The target is a bacterial AsnC/Lrp transcription regulator ligand binding domain-containing protein.

Target sequence: MIAFVLCKLVAGLEQKAIQQIKSVRGVKDVYLTFGGWDAVLVAESDTIDKLSGLIVREVRGIHGVQTTETLVTTNL

Starting nanobody (VHH), numbered sequentially along the chain: QVQLVESGGGLVQAGGSLRLSCAASGRTLSNYLVGWFRRAPGKEREFVATILVSSGNTFYTDSVKGRFTISRDHAKNTVSLQMNSLRPEDTAVYYCAALDLSREYVGSGLFDYWGQGTRVTVSA

Every structure and effect described here is a computed prediction, and none comes from measurement.

The first mutant carries p.Val106Leu in the binder's CDR3, and its predicted binding is about the same as that of the starting design. Val106 has no steady contact with the target, whereas the longer leucine reaches target Leu6 and Glu69. Meanwhile, binder Leu99 loses its packing against target Leu6 and Leu71, so gain and loss may cancel. The starting design remains the current lead.

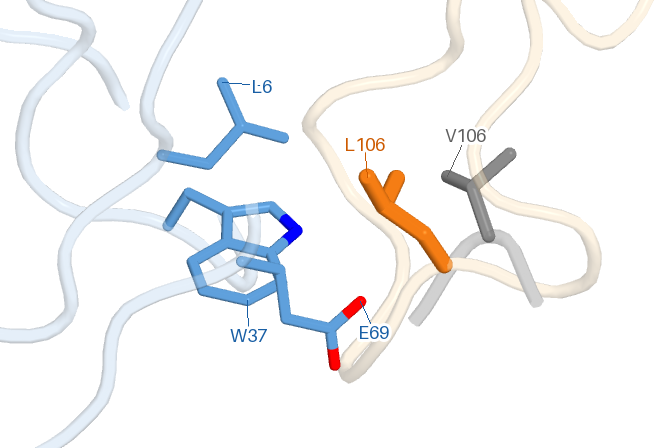
The p.Val106Leu site, with the old side chain in gray, the new one in orange, and target Leu6, Trp37 and Glu69 in blue. Here and below, any dashes link polar atoms that lie close in one sampled model; only those that persist from model to model count as bonds in the text.

With p.Tyr105Asn, also in CDR3, the modelled interaction is essentially unchanged. The tyrosine ring rests against target Glu69, while the smaller asparagine finds no lasting partner. That ring contact apparently contributes little, and the mutation is not kept.

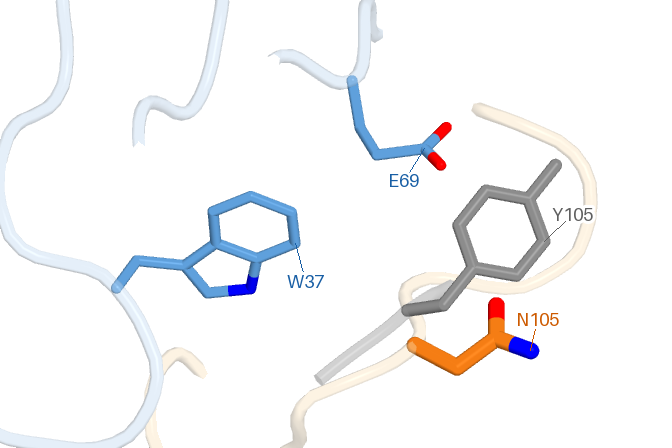
Mutation p.Tyr105Asn beside target Trp37 and Glu69.

In CDR2, p.Thr50Ile makes predicted binding stronger. Both side chains lie against Phe4, on a strand of the target. Isoleucine keeps the branched shape of threonine but is a little larger and lacks the hydroxyl, which probably makes it a better partner for a nonpolar ring. This mutant becomes the current lead.

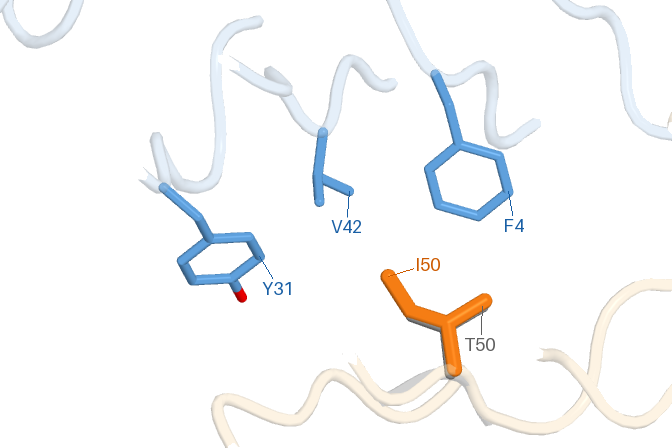
Mutation p.Thr50Ile with target Phe4, Tyr31 and Val42.

The modelled interaction gets weaker when p.Leu52Trp is added in CDR2. Leu52 touches target Thr33, whereas tryptophan meets target Tyr31 and Val40 instead. Binder Leu101 also loses its contacts with target Thr33 and Val40, suggesting that the bulky double ring fits only at a neighbour's expense. The current lead keeps Leu52.

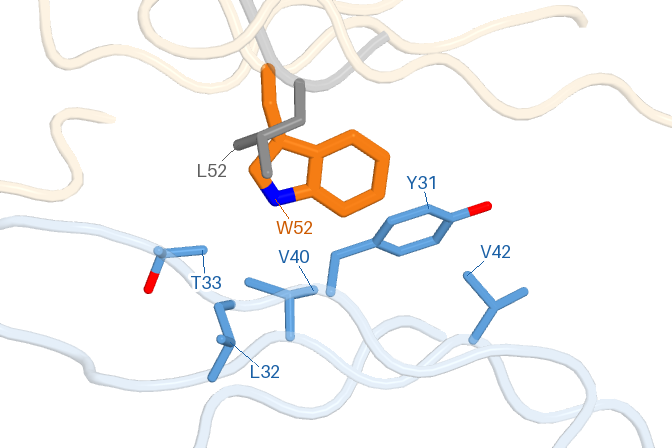
The p.Leu52Trp site among target Tyr31, Thr33, Val40 and Val42.

For the CDR3 mutant p.Phe111Tyr, predicted binding is weaker. Phe111 packs against target Phe4, but tyrosine gives up that contact and only grazes target Leu71. The added hydroxyl may be hard to accommodate among these nonpolar side chains. In the binder's framework, Phe37 gains packing with target Leu76 and Arg45 forms a hydrogen bond to that residue's backbone, evidently without making up the loss. The mutation is dropped.

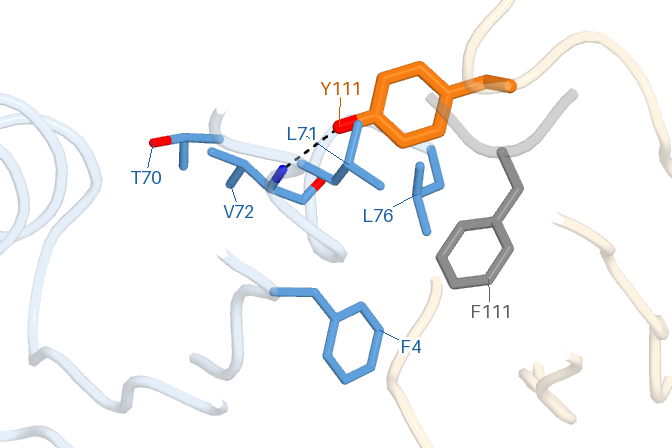
Mutation p.Phe111Tyr near target Phe4, Leu71 and Leu76.

At the same position, p.Phe111Asp makes the modelled interaction far weaker. The mutant cannot be placed reliably on the target, so its contacts are unknown. A likely cause is that aspartate both removes the ring that meets target Phe4 and brings a charge to a hydrophobic patch, where shedding water is costly. Phe111 stays.

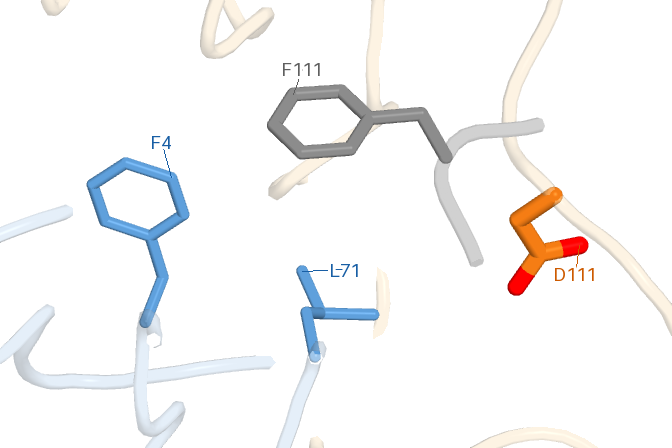
The p.Phe111Asp mutant laid onto the earlier design's pose, with target Phe4 and Leu71.

Predicted binding is far weaker with p.Leu33Thr in CDR1. Binder Leu33 is another partner of target Phe4, and with threonine there the complex has no dependable modelled arrangement. The shorter, more polar side chain may leave a gap in the hydrophobic cluster around that ring, though this is inferred from the old contact alone. The current lead is unchanged.

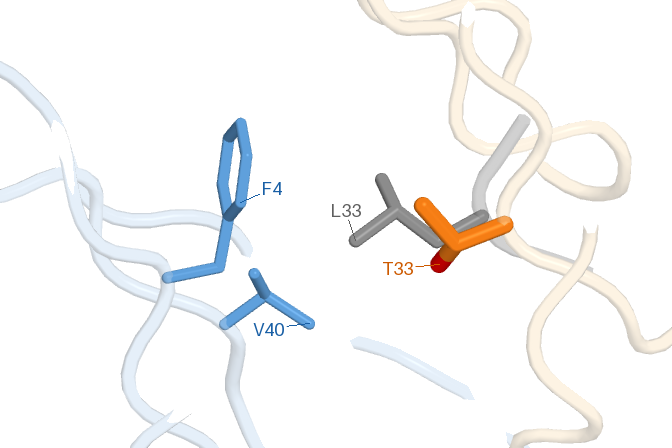
Mutation p.Leu33Thr with target Phe4 and Val40.

The mutation p.Tyr105Asn returns, now alongside Ile50, and predicted binding again holds level. In this background Tyr105 only brushes target Trp37, and asparagine makes similarly faint contact with target Trp37 and Glu69. Binder Val106 picks up packing against Glu69. Position 105 seems to bear little of the load, and the tyrosine is retained.

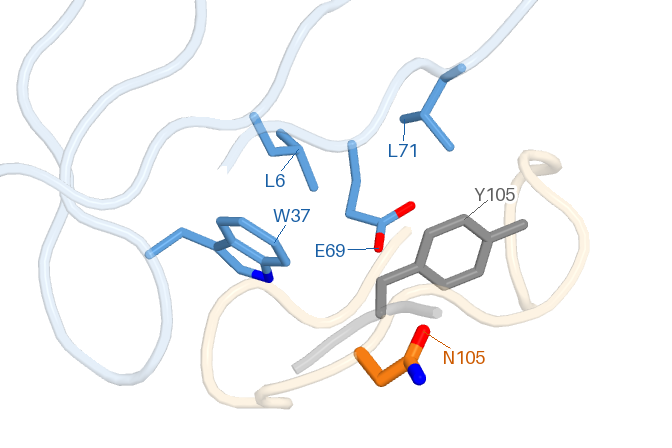
The p.Tyr105Asn site with target Leu6, Trp37, Glu69 and Leu71.

With p.Phe59Thr in CDR2, the modelled interaction gets weaker. The phenyl ring lies across target Ile2, Lys28 and Val42. Threonine keeps only Val42 of these, while forming hydrogen bonds to target Asp29 and Tyr31, including a backbone bond to the latter. Elsewhere, binder Phe47 loses target Thr73 and binder Phe37 gains target Leu76. The new polar bonds, which must compete with water, seem not to replace the ring's broad packing, and the mutant is set aside.

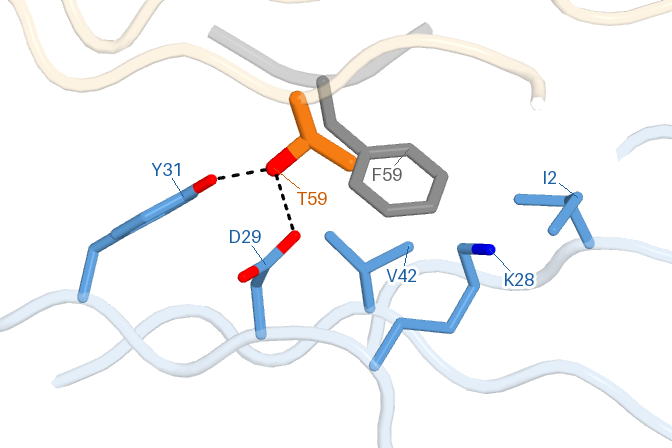
Mutation p.Phe59Thr among target Ile2, Lys28, Asp29, Tyr31 and Val42.

The p.Phe59His mutant also has weaker predicted binding than the current lead. Histidine stays against target Val42 and forms a hydrogen bond to target Asp29, but it loses target Ile2 and Lys28, and binder Phe47 again parts from target Thr73. Together, the two substitutions suggest that this site prefers a large nonpolar surface to a smaller polar group, even an aromatic one. Phe59 is kept.

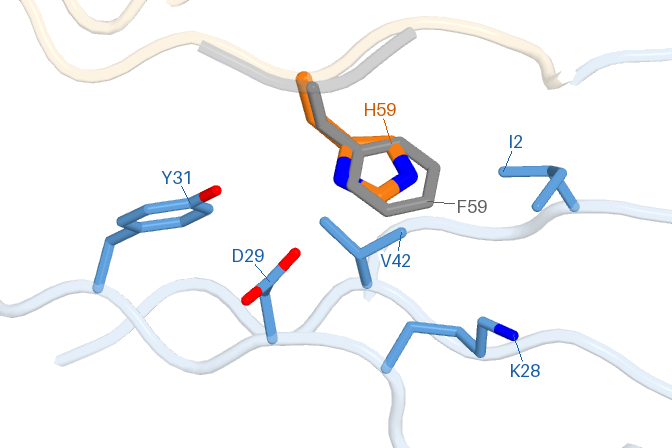
Mutation p.Phe59His among target Ile2, Lys28, Asp29, Tyr31 and Val42.

On introducing p.Ile50Tyr in CDR2, predicted binding is weaker. Tyrosine preserves isoleucine's contact with target Phe4 and extends to target Tyr31 and Val42. However, binder Leu52 shifts from target Thr33 to Val40, and binder Leu101 loses its own contact with Val40. The large ring probably crowds its neighbours, so touching more of the target need not mean a better fit. Ile50 remains in the current lead.

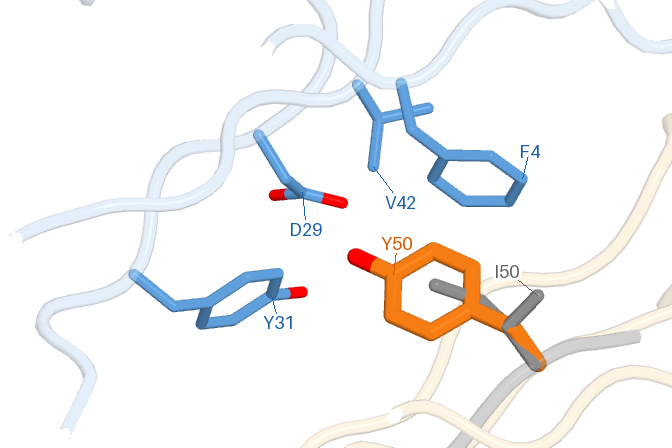
The p.Ile50Tyr site with target Phe4, Asp29, Tyr31 and Val42.

With p.Leu110Glu in CDR3, the modelled interaction gets stronger. Leucine only skims target Leu71, Val72 and Asn75, and glutamate is just as loosely associated with target Leu71 and Leu76. Binder Phe47 also loses its packing against target Thr73. These contacts do not explain the gain, although a charged side chain may suit a lightly buried position better than a hydrophobic one. The mutant, carrying p.Thr50Ile + p.Leu110Glu, becomes the current lead.

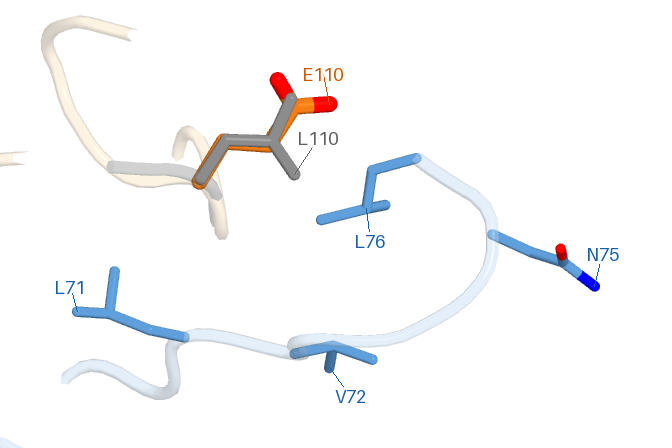
Mutation p.Leu110Glu beside target Leu71, Val72, Asn75 and Leu76.

Predicted binding is stronger with p.Leu52Phe in CDR2. In the current lead, leucine packs only against target Tyr31, while phenylalanine spans target Tyr31, Thr33 and Val40. Binder Val106 gains contact with target Trp37, although binder Leu33 loses target Phe4 and binder Leu101 loses target Val40. A single ring appears to fill this space with less disruption than tryptophan causes in the earlier background, since Leu101 keeps its hold on Thr33. This mutant takes over as the current lead.

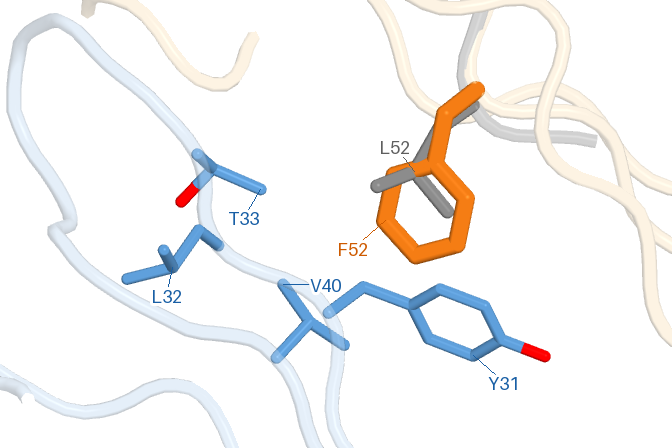
The p.Leu52Phe site with target Tyr31, Leu32, Thr33 and Val40.

In CDR3, p.Leu101Tyr leaves the modelled interaction far weaker. Both residues pack against target Thr33, but the main-chain hydrogen bond from position 101 moves from the backbone of target Gly36 to that of target Trp37. Binder Asn31 also loses its hydrogen bond to the backbone of target Phe34. The larger side chain plausibly pushes CDR3 out of register with this target loop. Leu101 is retained.

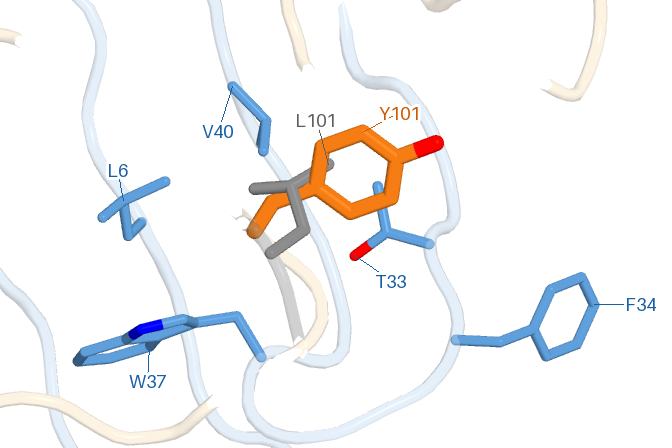
Mutation p.Leu101Tyr among target Leu6, Thr33, Phe34, Trp37 and Val40.

Repeating p.Val106Leu on the current lead makes no appreciable difference to predicted binding. Valine now sits against target Trp37. Leucine exchanges that contact for packing with target Glu69 and Leu71, plus a backbone hydrogen bond to Glu69. As in the starting design, this looks like an even trade, and Val106 stays.

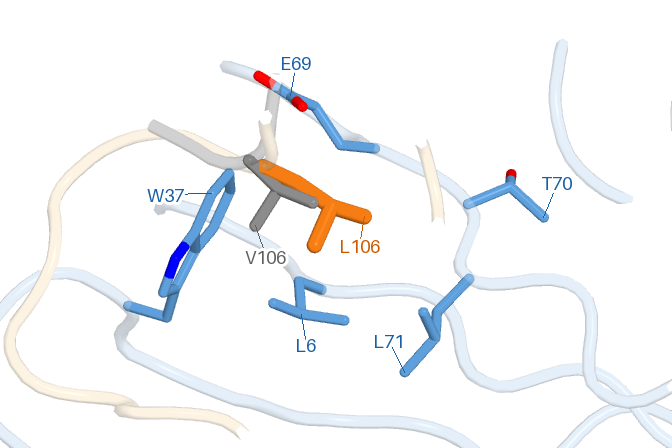
The p.Val106Leu site with target Leu6, Trp37, Glu69 and Leu71.

For p.Glu104Asn in CDR3, the modelled interaction is about as strong as before. The backbone hydrogen bond to target Lys8 persists, as might be expected of a bond that does not use the glutamate side chain. Asparagine adds a contact with target Gly36, while binder Val106 loses target Trp37. The negative charge seems dispensable here, and the mutation is not carried forward.

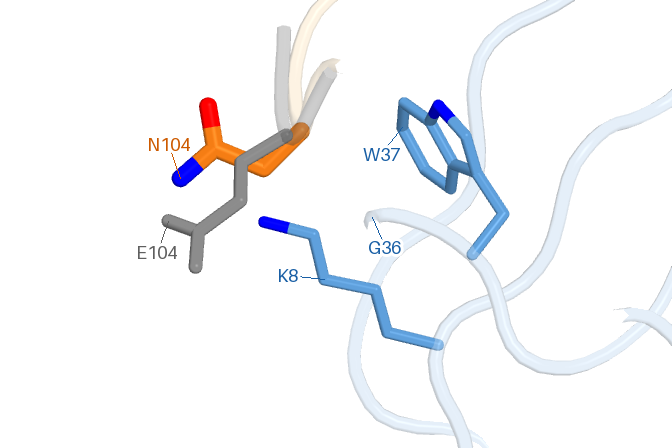
Mutation p.Glu104Asn near target Lys8, Gly36 and Trp37.

The best design overall is p.Thr50Ile + p.Leu52Phe + p.Leu110Glu. Its predicted binding is far stronger than that of the starting nanobody, and its interface is modelled with confidence.

Final sequence: QVQLVESGGGLVQAGGSLRLSCAASGRTLSNYLVGWFRRAPGKEREFVAIIFVSSGNTFYTDSVKGRFTISRDHAKNTVSLQMNSLRPEDTAVYYCAALDLSREYVGSGEFDYWGQGTRVTVSA

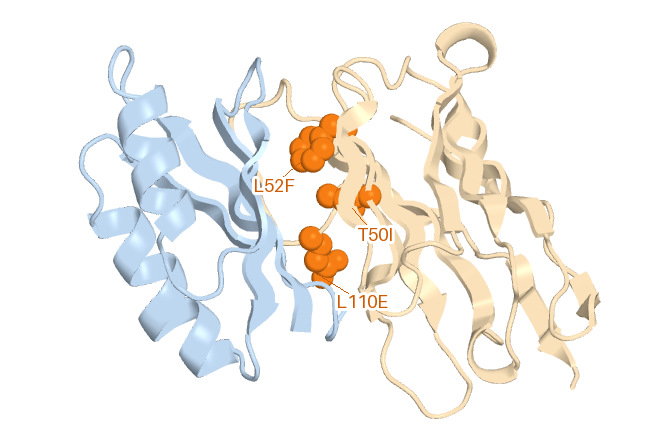
The whole final complex, with the target in pale blue, the binder in pale orange and the side chains that differ from the start as orange spheres.

Against this target, the predictions favor a binder that covers the strand surface around target Phe4, Tyr31, Val40 and Val42 with nonpolar side chains of closely matched size. Binder Ile50 and Phe111 meet Phe4 together with framework Phe47, binder Phe52 spans target Tyr31, Thr33 and Val40, and binder Phe59 lies over target Lys28 and Val42. Leucine is also much preferred to threonine at binder position 33, although its contact with Phe4 is absent from the final model.

Along the target loop from Thr33 to Trp37, the predictions favor preserving backbone hydrogen bonds: binder Leu101 and Ser102 pair with target Gly36, binder Arg103 with target Trp37, and binder Asn31 with target Phe34. Binder positions 104 to 106 tolerate the substitutions tried without gaining from them, and the lightly engaged position 110 does better with glutamate than with leucine.

The binder changes to avoid, by these predictions, are polar or charged replacements in the hydrophobic patch (Thr33, Thr59, His59, Tyr111 and Asp111) and oversized rings that appear to displace neighbouring contacts (Tyr50, Trp52 and Tyr101).